Substitutions in a minibinder against ectodysplasin-A

The target is ectodysplasin-A isoform X1 from Petaurus breviceps papuanus, possibly a single domain of it.

Target sequence: MNPKVFKLHPRSGELEVLVDGTYFIYSQVEVYYINFTDFASYEVVVDEKPFLQCTRSIETGKTNYNTCYTAGVCLLRAHQKLAVKMVHADISINMSRHSTFFGAIRLGEAPAS

Starting binder sequence: MTVEVTVDDGVRRIELSYDKENKELRIILEFDTDDGRRRYTLDFPLEPGSPVEAVFVTANGAIELTLTVEDDD

Structure prediction before any mutation:
Amino acid sequence: MNPKVFKLHPRSGELEVLVDGTYFIYSQVEVYYINFTDFASYEVVVDEKPFLQCTRSIETGKTNYNTCYTAGVCLLRAHQKLAVKMVHADISINMSRHSTFFGAIRLGEAPAS
Amino acid sequence: MTVEVTVDDGVRRIELSYDKENKELRIILEFDTDDGRRRYTLDFPLEPGSPVEAVFVTANGAIELTLTVEDDD
Repeated sequence: MNPKVFKLHPRSGELEVLVDGTYFIYSQVEVYYINFTDFASYEVVVDEKPFLQCTRSIETGKTNYNTCYTAGVCLLRAHQKLAVKMVHADISINMSRHSTFFGAIRLGEAPAS
Repeated sequence: MTVEVTVDDGVRRIELSYDKENKELRIILEFDTDDGRRRYTLDFPLEPGSPVEAVFVTANGAIELTLTVEDDD
């Protein structure tokens, strides 16, 4: 019997943690500029509150796409949900790209002081 | 002494290993970026005793990993 630690909600893209803990959260998103805005940004949110933000500016001479990697450690309670949220509607995410992924690693119990 | 678990779909690799002497979890993330292939190595202090649980989510769904550190139960 292996209790699950994570539950992926495929339609919303939310990753639910099922166990209290300290979690390492990591993500990389390949963003494609639909137009030449000043920047492309996404957030990692915990229960709709921003936890991490990843921002890439327009690169001189290169406008096809960028990757944006971010990671952090976060204390999570059971049933909290992580999601990647685009900040701008004009920025597209291609989840099928090899450079786009999202994940979490439970490092330990919540009261590690 | 280390214990390892790897996900490798030919292009993206996640490697978890635990160093019992130093009590550190090593996470290796290796993947393609817009600047070429990158490898990130991260070390976290971690006491043994509980499995390290991880999930890796792509367009193809979630891949879950469990790294079990032997305690000589």

Every structure and outcome here comes from computer prediction, with nothing measured in a lab.

What happens when the starting binder takes V11H, F44A and A59W? Its Val11 rests against the target's His98, Phe44 against target Phe24 and Leu107, and Ala59 against target Met95 and Ser96.

Computed binding hardly moves, so the starting design remains the current lead. His11 adds a hydrogen bond to target His98, Ala44 makes no lasting contact, and Trp59 lies against target Met95. Gains and losses may cancel.

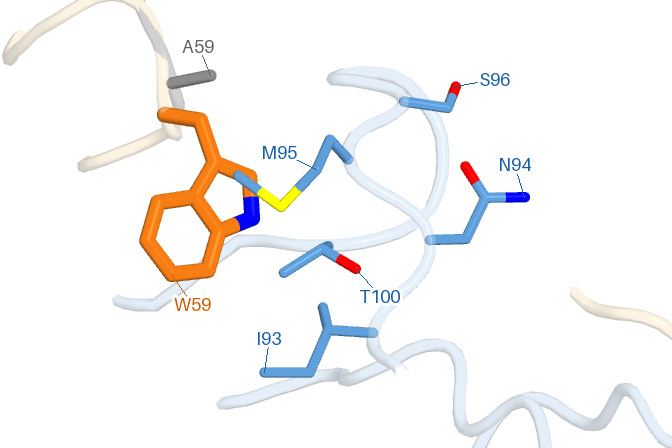
A59W near target Met95 and Ser96, with the old side chain in gray, the new one in orange and target residues in blue. These views use one predicted model apiece and draw its polar contacts as dashes; some don't hold up in repeat predictions, and the text doesn't count them.

How does the binder fare with F31Y, L46Y and V55L? Phe31 touches target Gln28, Tyr69 and Phe101, and loop residue Leu46 grazes target Leu107. Val55 sits among target Phe6, Leu15 and Ala104, pairing backbones with the last.

Computed binding goes down sharply, and the variant is dropped. No reliable bound structure emerges. Crowding at binder position 55 or a buried hydroxyl at 31 could be responsible, but the effects cannot be separated.

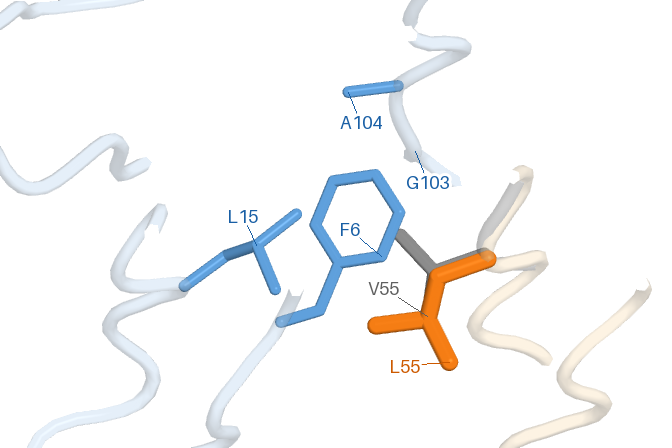
V55L among target Phe6, Leu15, Gly103 and Ala104.

What about Y40N with F56Y? On neighboring binder strands, Tyr40 leans on target Tyr69, and Phe56 on target Tyr26 and Phe101.

The pair is predicted to be very harmful and is not kept. The binder cannot be placed with confidence. Asparagine may be too short to replace the ring at 40, or the new hydroxyl at 56 may fit poorly among the target's aromatic rings.

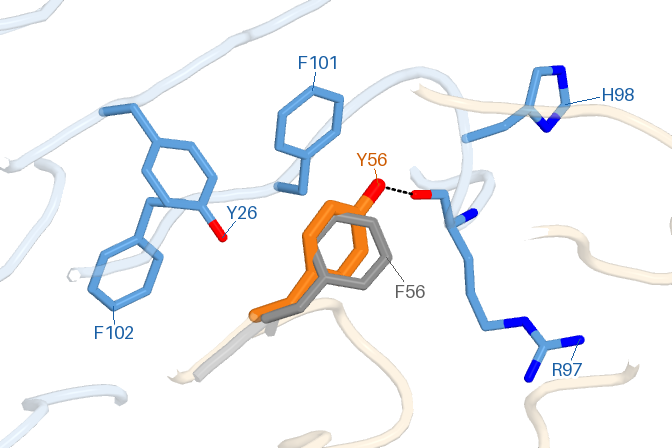
F56Y beside target Tyr26, His98 and Phe101.

Do T33S and E53S make a difference? Thr33, in a binder loop, brushes target Gln28 and Thr67. Glu53, on the fifth strand, touches target Val5 and pairs backbones with target Arg106.

Computed binding goes up, and this variant becomes the current lead. Both serines preserve the old contacts, while binder Asp34 gains a hydrogen bond to the backbone of target Thr67 and binder Val57 reaches target Leu15. Smaller side chains may let the binder settle better, though neither substitution can be credited alone.

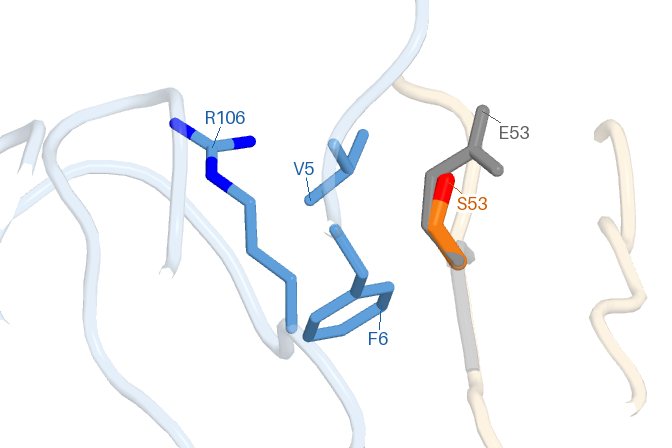
E53S with target Val5, Phe6 and Arg106.

What follows from Y40R and A54V? Binder Tyr40 lies against target Tyr69, and Ala54, on the fifth strand, against target Ile105.

Predicted binding falls steeply, and the current lead stays. With no dependable model of the complex, contacts cannot show whether the new charge, the added bulk or their combination is the cause.

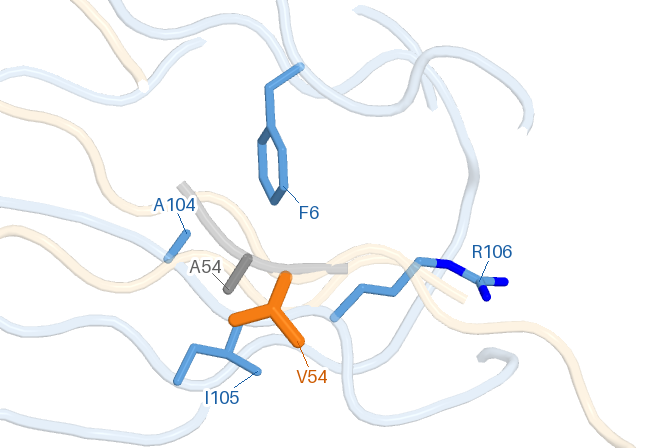
A54V, with the variant laid onto the earlier design's pose, near target Phe6, Ala104, Ile105 and Arg106.

How do I14Y, L46F and E64V play out? The binder's Ile14 contacts target Tyr26, while its Leu46 and Glu64 only skim target Leu107 and Phe6, respectively.

This set is predicted to be strongly harmful and is discarded. The bound arrangement is uncertain, so it is only a guess that one of the new rings lacks room.

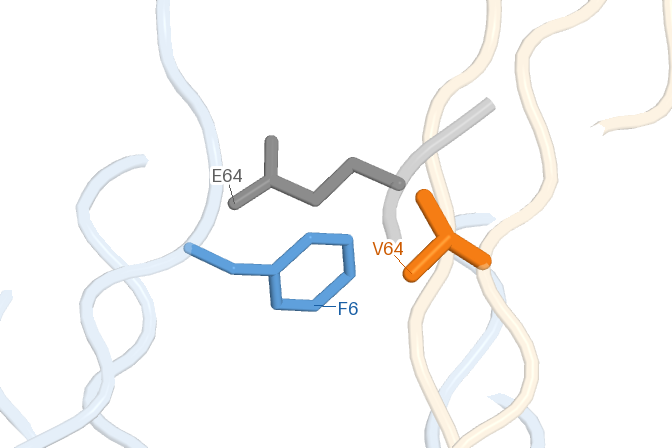
E64V beside target Phe6, with the variant overlaid on the earlier design's pose.

What if Y40R comes with F56L and A59Y? In the current lead, Tyr40 meets target Tyr69, Phe56 meets target Tyr26 and Phe101, and Ala59 meets target Met95.

The combination is predicted to be harmless but brings no gain, so it is not adopted. Arg40 and Leu56 keep the same partners, and Tyr59 shifts to target Ser96. Arginine at 40 can therefore be accommodated in some settings, perhaps because its long hydrocarbon stem can lie along a ring.

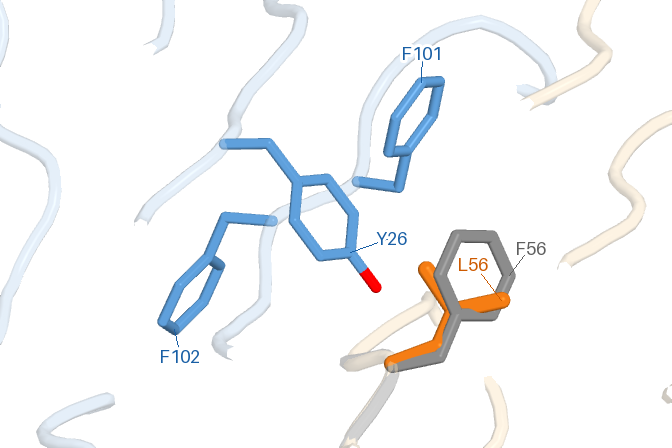
F56L with target Tyr26, Phe101 and Phe102.

Where do D34S, L42Y and A54V take the design? Loop residue Asp34 forms a salt bridge with target Arg56, touches target Asn66 and hydrogen-bonds to target Thr67. Binder Leu42 rests on target Phe24, and Ala54 on target Ile105.

Together they are predicted to be helpful, and all three join the current lead. Ser34 hydrogen-bonds to both target Asn66 and Thr67, and binder Asp35 takes over the salt bridge. Tyr42 keeps its partner and adds a hydrogen bond to target Tyr69. Val54 stays on target Ile105, while binder Val11 leaves target His98. The new polar contacts plausibly explain the gain. Both Y40R and A54V have now been tolerated apart, so their joint failure seems to depend on context.

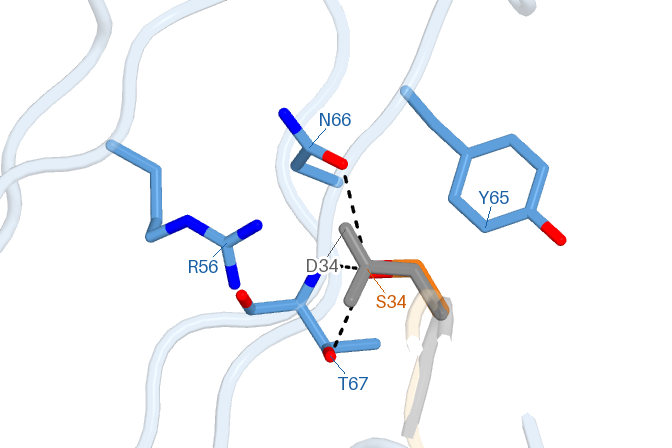
D34S among target Arg56, Tyr65, Asn66 and Thr67.

What is the effect of L29Q and D35E? Leu29, on the binder's third strand, nestles among target Phe24, Tyr26 and Tyr69, and binder Asp35 pairs with target Arg56.

Computed binding goes down, and the variant is set aside. Gln29 touches target Tyr26 and hydrogen-bonds to target Tyr69 but loses target Phe24. Glu35 holds the salt bridge yet comes close to the target's Glu59. Repulsion between these acids may contribute, as may the lost packing.

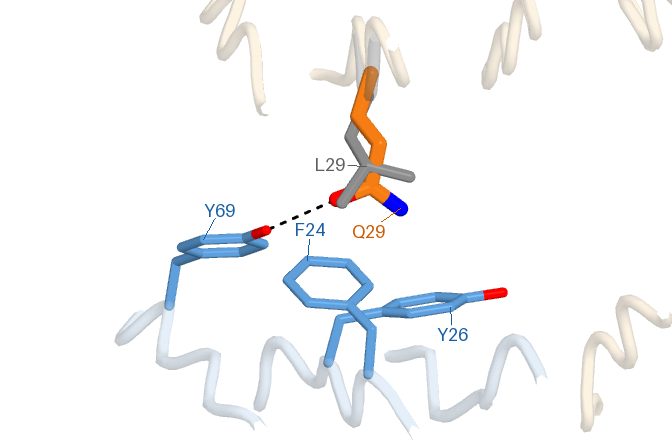
L29Q with target Phe24, Tyr26 and Tyr69.

How does a variant with D32Q, P51Y and T58Y compare? The backbone of binder Asp32 hydrogen-bonds to target Gln28. Pro51 makes only glancing contact with target Arg106, as does Thr58 with target Met95.

A large loss of computed binding rules it out. Gln32 retains the backbone bond, Tyr51 lies on target Asn2 and Pro3, and Tyr58 grazes target Thr100 and Phe101. Elsewhere, the binder loses the Asp35 salt bridge, Arg12's hydrogen bond to target His98 and Ile14's contact with target Tyr26. Those losses probably outweigh the new packing at the edge.

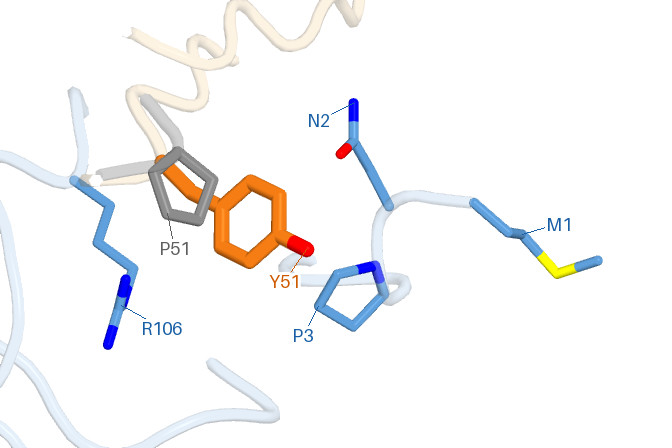
P51Y near target Met1, Asn2, Pro3 and Arg106.

What do Y40K and F56L do together? Both replace binder rings, with Tyr40 lying against target Tyr69 and Phe56 against target Tyr26 and Phe101.

They are predicted to be very harmful, and the current lead stands. The binder docks differently, with Lys40 finding no stable partner and Leu56 just reaching target Met95. Since Leu56 was tolerated earlier, suspicion falls on the lysine or on this particular pairing.

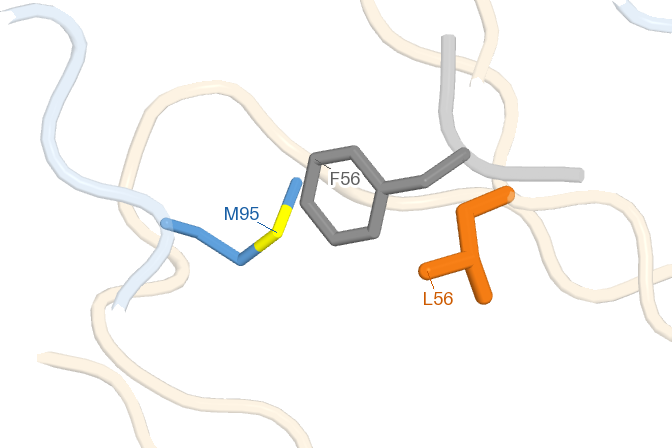
F56L near target Met95, with the old binder laid onto the variant's pose.

What comes of S34D with S53V? Binder Ser34 hydrogen-bonds to target Asn66 and Thr67, and Ser53 touches target Val5 while pairing backbones with target Arg106.

The result is lower computed binding, so neither is retained. Val53 adds contact with target Phe6, but Asp34 lacks the hydrogen bond to target Asn66 and sits near the like charge of target Glu59. The binder also loses its Asp35 salt bridge, Arg12 hydrogen bond and Ile14 packing. The altered loop is a plausible cause.

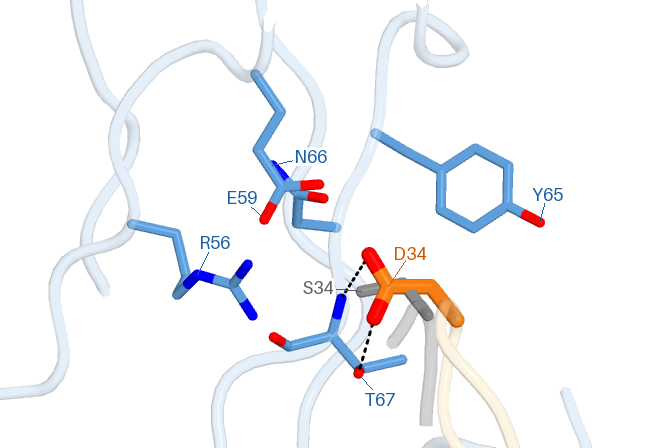
S34D among target Arg56, Glu59, Asn66 and Thr67.

How does the design respond to L29R, Y42K and S53L? Leu29 contacts target Phe24, Tyr26 and Tyr69, Tyr42 engages target Phe24 and Tyr69, and Ser53 lies by target Val5.

Computed binding plunges, and the variant is rejected. There is no trustworthy complex to inspect, but burying two positive charges against this aromatic patch is likely to be costly.

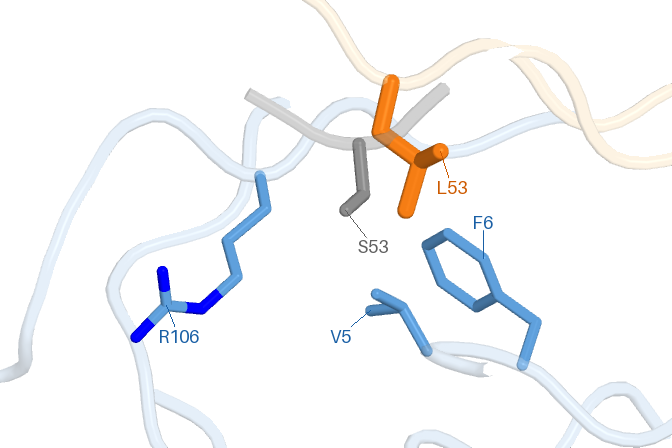
S53L beside target Val5, Phe6 and Arg106.

And if S34D is combined with L46M and T58L? All lie in binder loops, where Ser34 bonds to target Asn66 and Thr67, Leu46 brushes target Leu107, and Thr58 brushes target Met95.

This variant is predicted to be harmful and is left behind. Met46 settles onto target Leu107, while Leu58 has no consistent partner. Asp34 takes the salt bridge with target Arg56 from binder Asp35 and makes no hydrogen bond to target Asn66. Both returns to aspartate lose that bond and the Asp35 bridge, which suggests serine suits the position better, although neither tests it alone.

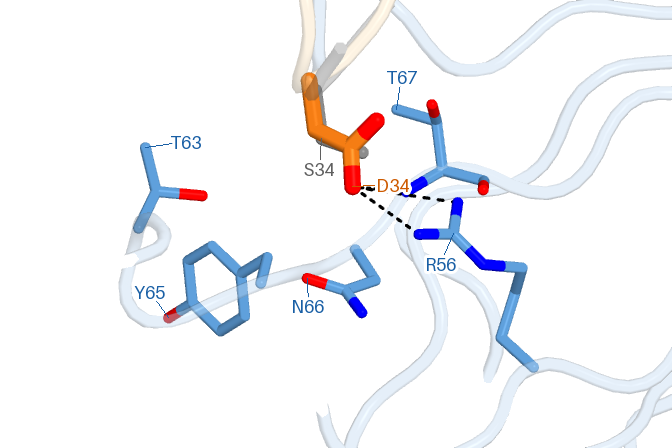
S34D with target Arg56, Thr63, Asn66 and Thr67.

What does L29Q do alongside P51R? Binder Leu29 sits against target Phe24, Tyr26 and Tyr69, while Pro51 scarcely reaches target Arg106.

Computed binding holds about level, leaving the current lead in place. Gln29 again trades some packing for a hydrogen bond to target Tyr69, and Arg51 hydrogen-bonds to target Asn2. The earlier loss with L29Q may thus have come from D35E, or Arg51 may compensate here.

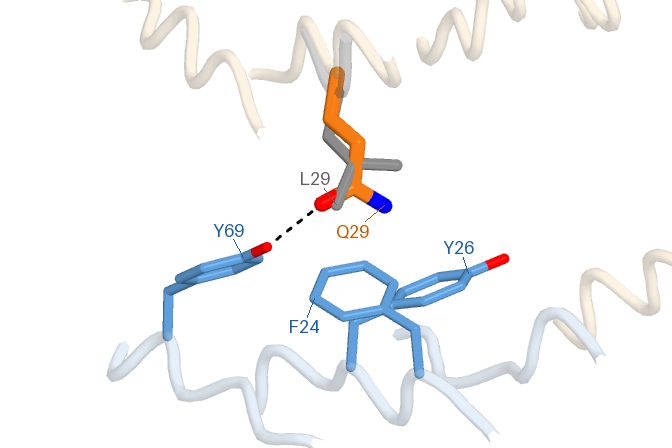
L29Q facing target Phe24, Tyr26 and Tyr69.

How about S50T with P51R? At the start of the binder's fifth strand, Ser50 has no regular partner and Pro51 lightly touches target Arg106.

The pair is predicted to be neutral and is not taken up. Thr50 skims target Leu107 and Gly108, and Arg51 skims the target's first residues and Arg106. Such light contacts probably add little.

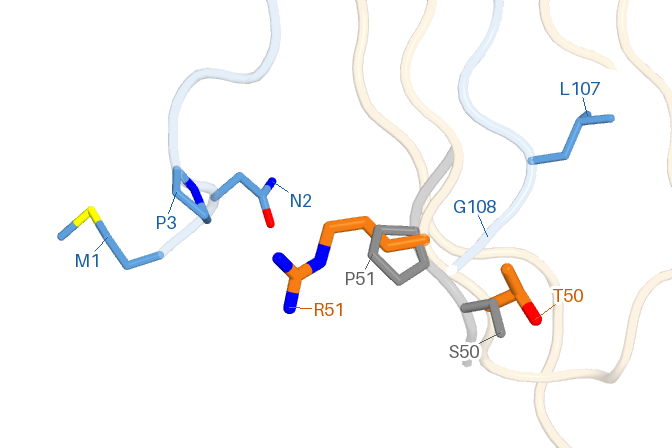
P51R and S50T near target Met1, Asn2, Pro3, Leu107 and Gly108.

What happens with L29Q, P51R and F56L at once? Leu29 contacts target Phe24, Tyr26 and Tyr69, Pro51 grazes target Arg106, and Phe56 lies on target Tyr26 and Phe101.

Computed binding goes up, and the current lead takes all three. Gln29 hydrogen-bonds to target Tyr69, Arg51 stays peripheral, and Leu56 keeps both aromatic partners. Binder Phe31 exchanges target Gln28 for target Tyr26, and binder Glu64 bonds to the backbone of target Val5. Because L29Q with P51R changed little, F56L makes the difference in this background. The smaller leucine may let its neighbors repack, a benefit not seen in the variants that also replaced binder Tyr40.

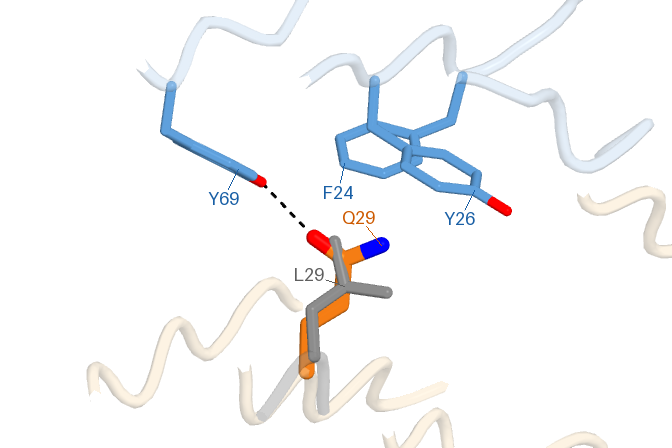
L29Q among target Phe24, Tyr26 and Tyr69.

What do R12V, V54M and A59W bring? Binder Arg12 hydrogen-bonds to the backbone of target His98 and touches target Phe101. Val54 rests on target Ile105, and Ala59 on target Met95.

Predicted binding is essentially unchanged, and the current lead is retained. Val12 keeps the packing without the hydrogen bond, Met54 stays on target Ile105, and Trp59 spreads over target Ser96, Arg97 and His98. That broader contact may offset the lost bond and reduced packing by binder Val55 and Val57.

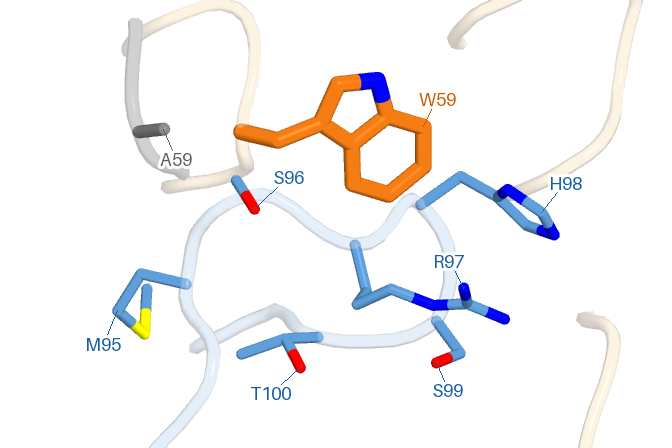
A59W along the target loop from Met95 to Thr100.

The best design overall carries L29Q, T33S, D34S, L42Y, P51R, E53S, A54V and F56L. Its interface is confidently modelled, and its predicted binding is far better than that of the start.

Final binder sequence: MTVEVTVDDGVRRIELSYDKENKELRIIQEFDSSDGRRRYTYDFPLEPGSRVSVVLVTANGAIELTLTVEDDD

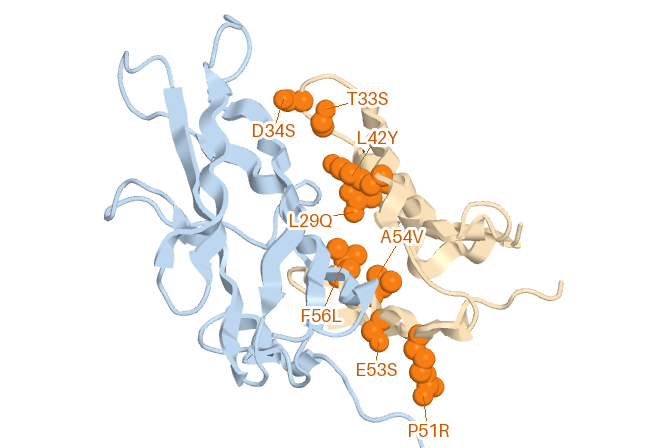
The whole final complex, with the target in pale blue, the binder in pale orange and side chains that differ from the start as orange spheres.

The predictions favor a binder whose fifth strand pairs with a target strand, joining the backbones of binder positions 53, 55 and 57 to target Arg106, Ala104 and Phe102. The best design has a small serine at 53 and valines at 54, 55 and 57, which cover target Ile105, Phe6, Leu15 and Leu8.

Beside that strand, target Phe24, Tyr26, Tyr69 and Phe101 favor an uncharged, largely hydrophobic face. Binder Ile14, Ile27, Phe31, Tyr40 and Leu56 supply packing, while Tyr42 and, in this setting, Gln29 hydrogen-bond to target Tyr69. In the binder loop, the favored arrangement is a small, neutral hydrogen-bonding residue at 34 for target Asn66 and Thr67, followed by a short acid at 35 for target Arg56. Binder positions 11, 12, 44, 50 and 59 appear more forgiving.

The predictions argue against acids that approach target Glu59 and, in most settings tried, positive charges on the aromatic patch. Larger side chains at binder positions 14, 46, 55, 56 and 58 appear only in variants with lower computed binding. Since substitutions always came in groups, these cautions apply more firmly to the combinations than to any single residue.